Interviewer: What surface of the bacterial ribosomal silencing factor RsfS does this nanobody cover?

The target sequence is MKDPLLVCESALEDMKAQDVKVISLKDRGTYTDNLIVATGTSSTHVQSIADRIVEYLTKSGHIVDSIEGTPNNQWVIVDAGDVVVHVFQEEQRKLYNIEKLYVHDFDFDDDEKDAQGNLNAS

The starting nanobody is QVQLVETGGGLVQPGGSLRLSCTASGFTLTLMPMTWYRQAPGKQRELVAVIIPVPPLINYTDSVRGRFTISRDNTKNMVYLQMNSLKPEDTAVYYCNVGGIDSWGQGTQVTVSS

Structure prediction before any mutation:
């Protein structure tokens, strides 16, 4: 089975997604190994990128757990477990700035233990 | 646009507890990263807690770690901040937000005083 990160990167390249950033979340107390953030040029392009990612993952034998997004396709999330892809239009990517939240250095040594415990309690 | 309303603030004695609620309207919060910030008089707004659902991550600033707990209820489209062992230094207006958006509601006042 092909590496799901490589599968997603291939789909992103083929669809000419912009500004693709891969963030490793290994050992961060989450189920996902890699988060990918990418930009589409329009709501139609964002949706087409997400569709191609789903198509390539499925053909490679990977399960896509969910596809979610804003109603106007300014932000679409493809969750495939070991890999998660966030596709934004540029304006929304800058506005929400979620990449910062994942890499923000609060005092990382203790935060991941709290995240696991608190996540289970909810 | 997302509209977020904070409730649950109040006056409480040191060592007390409060539970703040953040109610969303405009869309479903199931996949959105949610944050709590606070701003004390004369100070800059600071990030207190974050809960990110996809992929999952929860984080806190050091001054509240072990005392505050962020959680979410997807069925009610709400995010909570449980604040225990409150100290006078926790006195502030508390705000919830989606992601890192620089647009703020009215917030909810928490005052910890004897």
């Amino acid at each position: 089975m092909k590496d799901p990160l490589l599968v997603c990167e291939s789909a992103l390249e083929d669809m000419k997604a912009q500004d693709v950033k891969v963030i490793s979340l290994k050992d961060r107390g989450t189920y996902t190994d890699n988060l990918i953030v990418a930009t589409g040029t329009s709501s139609t392009h964002v949706q087409s990128i997400a569709d191609r990612i789903v198509e390539y993952l499925t053909k490679s034998g990977h399960i896509v757990d969910s596809i979610e997004g804003t109603p106007n396709n300014q932000w679409v999330i493809v969750d495939a477990g070991d890999v998660v892809v966030h596709v934004f239009q540029e304006e929304q990517r800058k506005l929400y700035n979620i990449e910062k939240l994942y890499v923000h250095d609060f005092d990382f040594d203790d935060d991941e233990k709290d995240a696991q415990g608190n996540l289970n309690a909810s | 646009q997302v509209q977020l309303v904070e409730t649950g603030g109040g006056l409480v004695q040191p060592g007390g507890s409060l539970r703040l609620s953040c109610t969303a309207s405009g869309f479903t919060l199931t996949l959105m990263p949610m944050t709590w910030y606070r701003q004390a008089p004369g100070k800059q707004r600071e990030l207190v807690a974050v809960i990110i659902p996809v992929p999952p991550l929860i984080n806190y600033t050091d001054s509240v770690r072990g005392r505050f707990t962020i959680s979410r209820d997807n069925t009610k489209n709400m995010v909570y901040l449980q604040m225990n062992s409150l100290k006078p230094e926790d006195t502030a207006v508390y705000y919830c937000n989606v992601g890192g958006i620089d647009s703020w509601g009215q917030g909810t006042q928490v005052t910890v005083s004897s």

Designer: A largely hydrophobic one: the target's helical L95, Y96, I98, L101 and Y102, strand residues around W75, and loops bearing T32 and F106. Every structure and binding outcome here is computed, not measured. Numbering is sequential along each chain, not by an antibody scheme.

Interviewer: Taking the starting binder as the incumbent, do its replacements T28->S, G100->N and I101->T make a weaker or stronger partner?

Designer: Apparently neither, by prediction, so the incumbent stays. Position 28 makes no lasting contact either way. N100 keeps glycine's backbone hydrogen bond to target Y96 and adds contact with N97, while T101, like isoleucine, meets target L95 and Y96. CDR2 loses backbone bonds to target Y102, perhaps offsetting any gain.

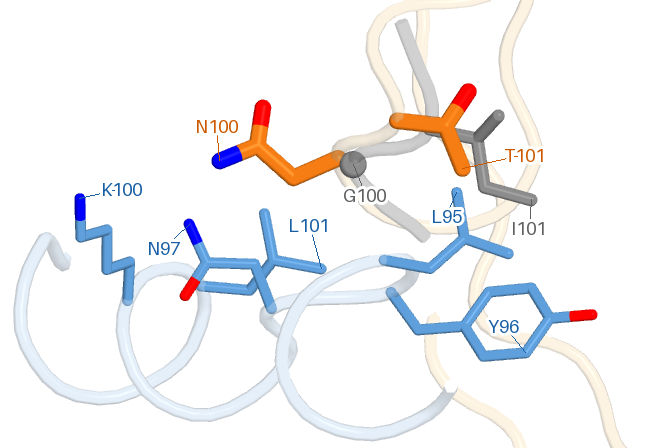
G100->N and I101->T near target L95, Y96 and N97, with old side chains gray, new ones orange and target residues blue. The close-ups each come from a single predicted structure, whose polar contacts are dashed; a bond that most other predictions lack is treated as absent in the text.

Interviewer: Would T35->L, P55->V and P56->W give a stronger or weaker candidate?

Designer: Much weaker, the prediction suggests, with no reliable placement. Binder T35 originally touches target L101. In CDR2, P55 nestles against target L25, T32, V84 and Y102, and P56's backbone bonds to T30. Losing both prolines may loosen that loop.

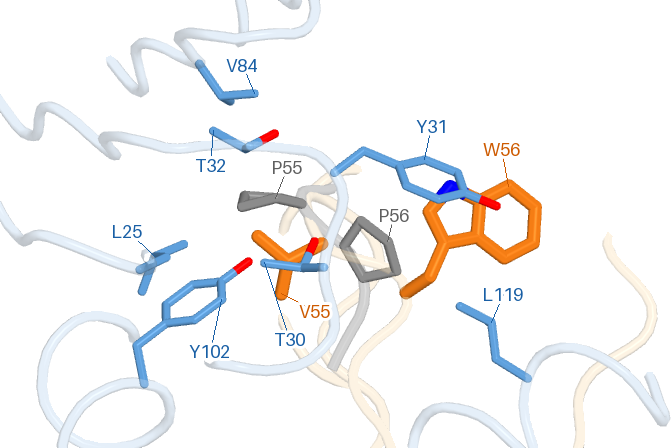
P55->V and P56->W, overlaid on the earlier pose, near target T30, T32 and Y102.

Interviewer: Is P33->V with P56->L an improvement?

Designer: No, a large predicted step backward, without a dependable pose. The incumbent's P33, in CDR1, sits against target W75, I98 and L101. Valine is also hydrophobic, so shape may matter, but P56 changes too.

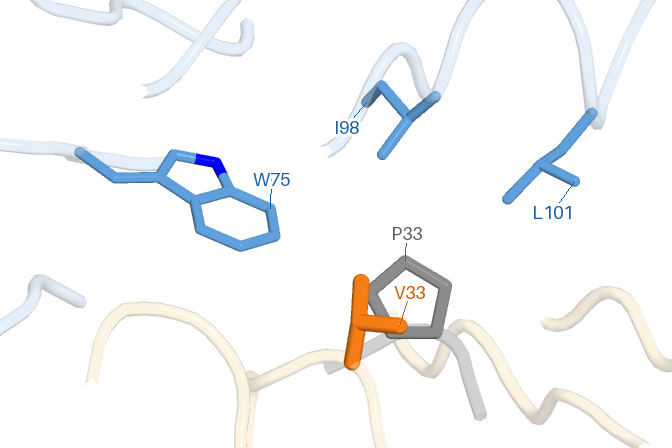
P33->V beside target W75, I98 and L101.

Interviewer: Tell me whether I52->P with L57->I affects binding.

Designer: It seems to: predicted binding weakens sharply, and placement becomes uncertain. Both original CDR2 residues lean on target Y102, and I52 also on L101. Proline could distort the loop.

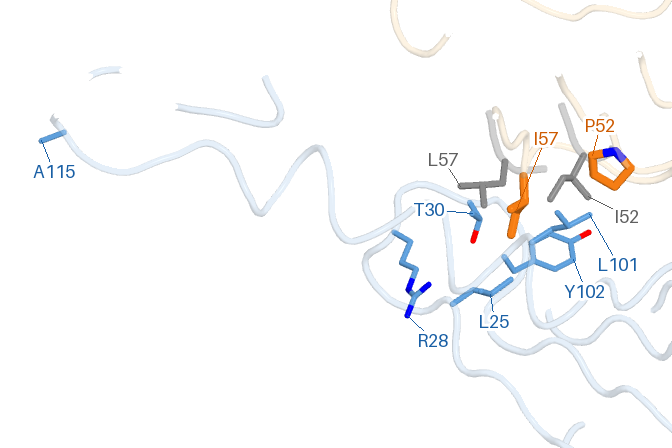
I52->P and L57->I near target L101 and Y102.

Interviewer: Do P55->M and L57->I make a weaker or stronger partner?

Designer: Far weaker, it appears from the model, which cannot settle on a pose. Methionine keeps position 55 hydrophobic but lacks the ring that may hold its backbone toward target Y102. L57->I could also contribute.

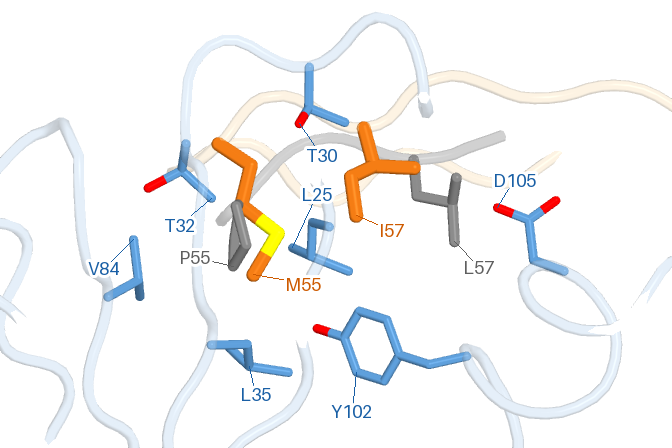
P55->M and L57->I near target L25, V84 and Y102.

Interviewer: Would I52->V, P55->R and N59->D be stronger or weaker?

Designer: Weaker, it seems, and the predicted pose is unreliable. Valine shortens the side chain facing target L101, while the others put charges where P55 meets target L25 and N59 meets F106, plausibly poor surroundings for them.

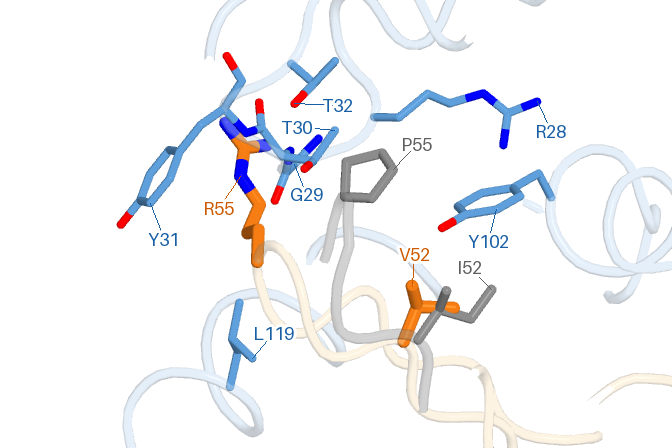
P55->R and I52->V, overlaid on the earlier pose, near target T32 and Y102.

Interviewer: Do L31->F, I52->E and I58->K improve on the incumbent?

Designer: No, they're a big predicted setback, with no trustworthy pose. Binder L31 originally touches target E68 and I77, while I58 has no stable partner. Burying glutamate against target L101 and Y102 is one possible cost.

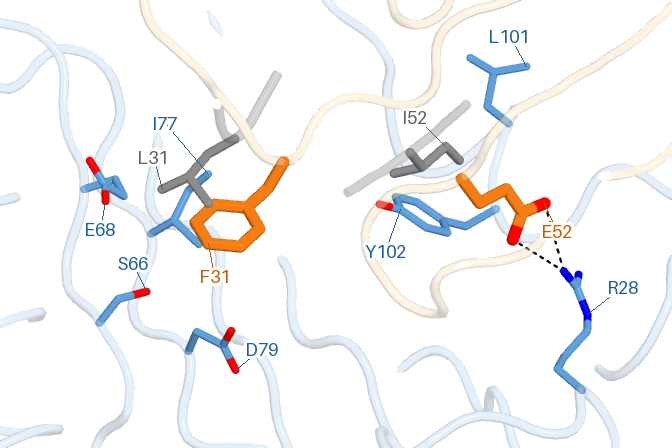
L31->F and I52->E near target E68, I77, L101 and Y102.

Interviewer: Tell me whether T30->S, G100->D and I101->T affect binding.

Designer: They seem to: predicted binding improves, making this the incumbent. In CDR3, D100 trades glycine's backbone bond to target Y96 for a salt bridge with K100. T101 keeps target L95 but loses Y96, which binder V98 now touches. Position 30 stays out of steady contact. The earlier N100 design also had T101 and merely tied, so the charge probably helps, though it isn't isolated.

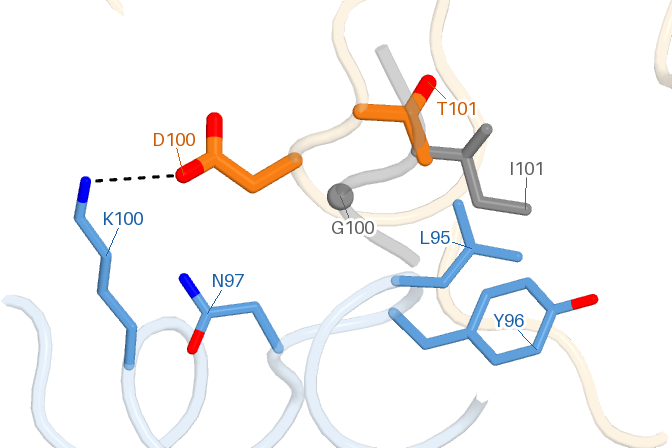
G100->D and I101->T beside target L95, Y96 and K100.

Interviewer: Do L31->A, P55->K and G99->F make a weaker or stronger partner?

Designer: Much weaker, by prediction, with the pose unresolved. Alanine shortens the side chain touching target E68 and G69, and lysine brings charge to P55's hydrophobic niche. Phenylalanine may crowd the spot where G99 grazes target Y96 and L101.

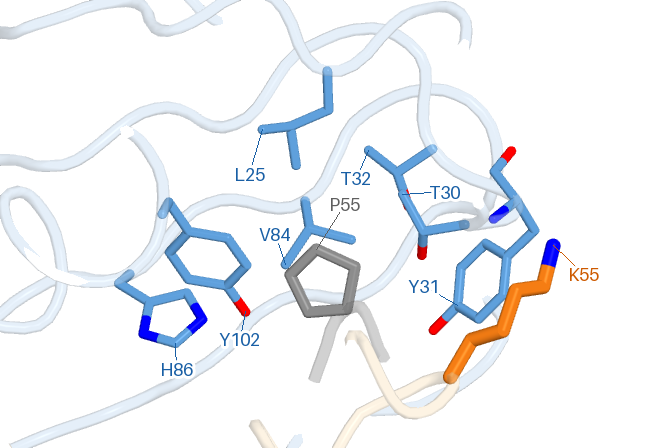
P55->K, overlaid on the earlier pose, near target L25, Y31 and Y102.

Interviewer: Would P55->S, L57->F and G99->L be stronger or weaker?

Designer: Far weaker, it seems, and the model finds no convincing placement. Serine offers little of proline's nonpolar surface. The others add bulk where L57 meets target R28 and Y102, and G99 skims Y96.

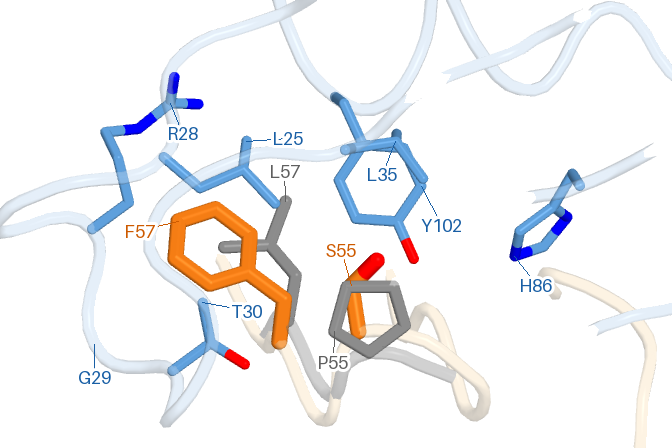
P55->S and L57->F, overlaid on the earlier pose, near target L25, R28 and Y102.

Interviewer: Are V54->Y, P55->L, L57->W and V98->F an improvement?

Designer: No, a large predicted step backward, with placement again doubtful. The incumbent's V54 touches target I77 and D79, and its backbone bonds to H86 and Y102. Enlarging it, its neighbours and V98 may overfill the interface.

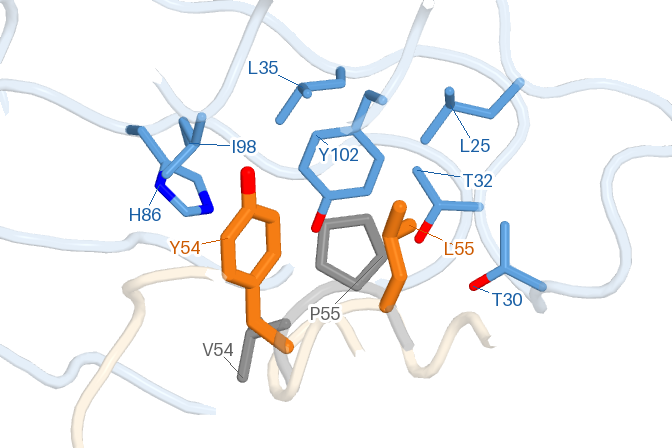
V54->Y and P55->L, overlaid on the earlier pose, near target L25, H86 and Y102.

Interviewer: Tell me whether I52->L with L57->A affects binding.

Designer: It seems to: modelled binding weakens greatly. L52 retains target L101 and Y102, but A57 loses R28 and only brushes Y102. The binder shifts, pulling its T35 off target L101 and its T61 off F106. Thinner packing may be responsible.

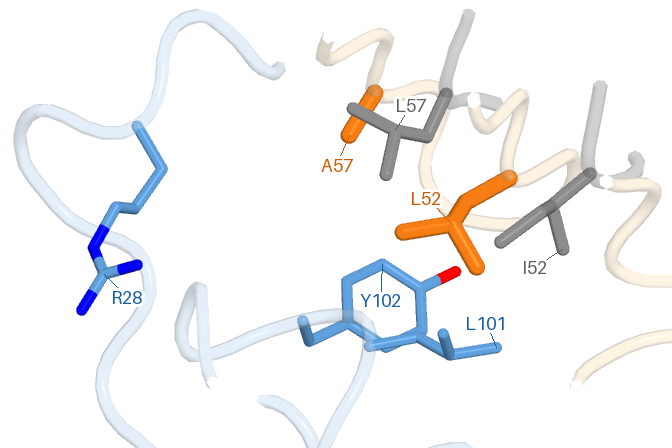
I52->L and L57->A near target R28, L101 and Y102.

Interviewer: Do M32->A and I52->W make a weaker or stronger partner?

Designer: Stronger, the prediction indicates, and both carry forward. A32 keeps target W75 but releases Y96. W52 adds target I98 to L101 and Y102, and binder L29 now reaches W75. Either the larger ring or the trimmed methionine could be helping.

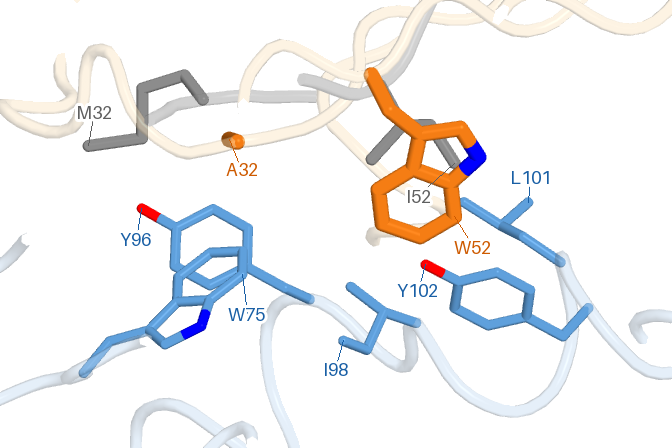
I52->W and M32->A near target W75, I98, L101 and Y102.

Interviewer: Would A32->M, M34->R, W52->I and L57->A be stronger or weaker?

Designer: Weaker, it seems, in a different predicted pose. M32 moves from target W75 to E68 and G69, and I52 keeps only I98. A57 rests on target L101 and Y102, where leucine skimmed T30 and Y102. Position 34 has no steady partner either way. The rearrangement obscures the cause.

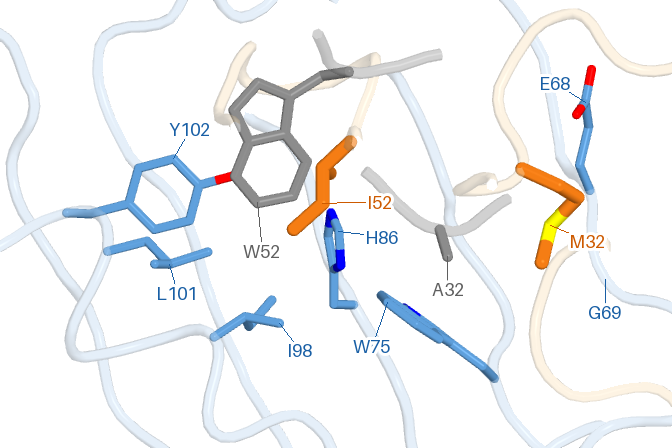
W52->I and A32->M near target E68, G69 and I98.

Interviewer: Is P33->Y with N59->M an improvement?

Designer: No, it's a major predicted setback, without a credible pose. Tyrosine may not fit proline's place against target W75, I98 and L101, though replacing N59 beside target F106 could matter too.

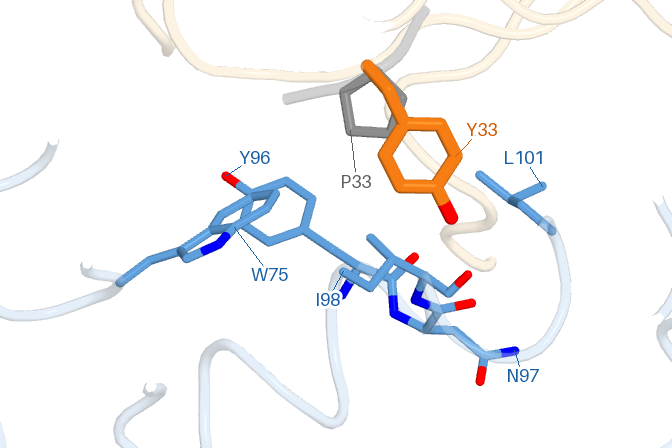
P33->Y, overlaid on the earlier pose, near target W75, I98 and L101.

Interviewer: Tell me whether A32->L, T35->A, N59->L and V98->F affect binding.

Designer: They seem to: predicted binding drops steeply. L32 adds target Y96 to W75, and F98 keeps Y96. But A35 loses target L101, and L59 leaves F106 for the acidic D105, a poor match for leucine. Those losses may outweigh the gain.

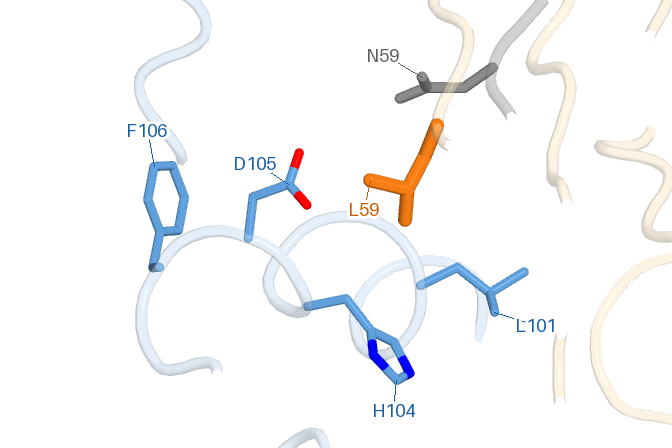
N59->L near target D105 and F106.

Interviewer: Do L29->Y, A32->D and D100->R make a weaker or stronger partner?

Designer: Much weaker, the model suggests. Y29 and D32 both leave target W75, the first for T70 and P71, the second for a hydrogen bond to Y96. R100 lies against target L95 and Y96, losing the K100 salt bridge and bonds to Y96 and N97. Binder P33 also loses its hydrophobic seat, so both CDR1 and CDR3 probably suffer.

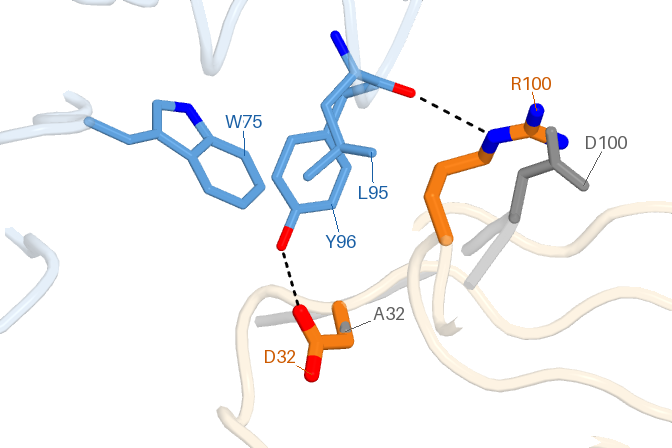
D100->R and A32->D near target W75, L95 and Y96, with the old binder overlaid on the new pose.

Interviewer: Would M34->R, W52->I, I58->T and T101->S be stronger or weaker?

Designer: Far stronger, it seems from the prediction, so this becomes the incumbent. I52 keeps only target Y102, S101 retains L95 and Y96, and positions 34 and 58 make no steady contact before or after. As the pose shifts, binder P33 gains target Y102, V50 gains L101 and L57 gains R28. Better seating may contribute, but the contacts don't fully explain it. M34->R and W52->I also appeared in a weaker design, so context matters.

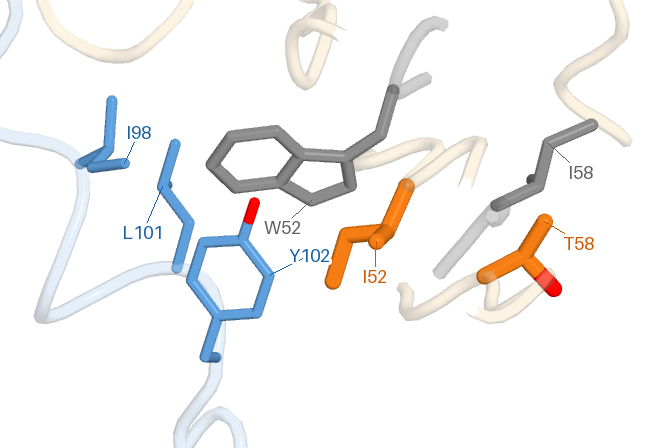
W52->I and I58->T, with target I98, L101 and Y102.

Interviewer: Which design is best overall?

Designer: That one, predicted to bind far better than the start, with a confidently modelled interface. It carries T30->S, M32->A, M34->R, I58->T, G100->D and I101->S.

Its sequence is QVQLVETGGGLVQPGGSLRLSCTASGFTLSLAPRTWYRQAPGKQRELVAVIIPVPPLTNYTDSVRGRFTISRDNTKNMVYLQMNSLKPEDTAVYYCNVGDSDSWGQGTQVTVSS

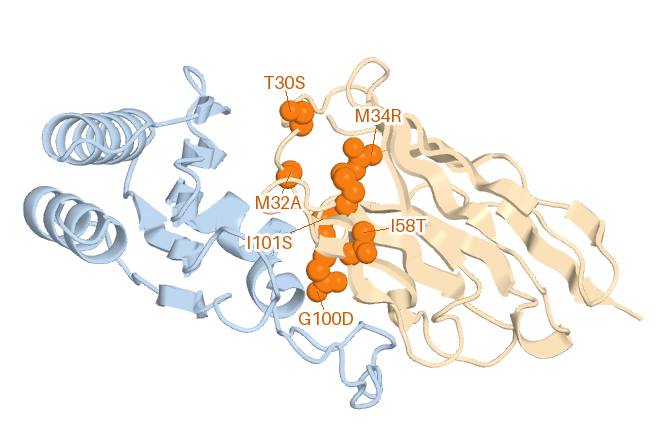
The final complex, target pale blue and binder pale orange, with side chains differing from the start as orange spheres.

Interviewer: What does this target want from a binder?

Designer: The predictions favor close hydrophobic packing with polar edges. Binder F27, L29, a small A32 and P33 cover target W75. T35 and V50 meet target L101, isoleucine or tryptophan at 52 meets Y102, and L47 and N59 flank F106. P55, P56 and L57 fit the target loop around T30. At the edges, binder S30 hydrogen-bonds to target E68, an acidic D100 pairs with K100, and a small polar residue at 101 suffices beside L95.

They disfavor replacing the binder's prolines at 33, 55 and 56, changing L57, enlarging G99, putting charge on the hydrophobic patch, or reversing D100's charge. Those replacements always came with others, so each warning remains an inference.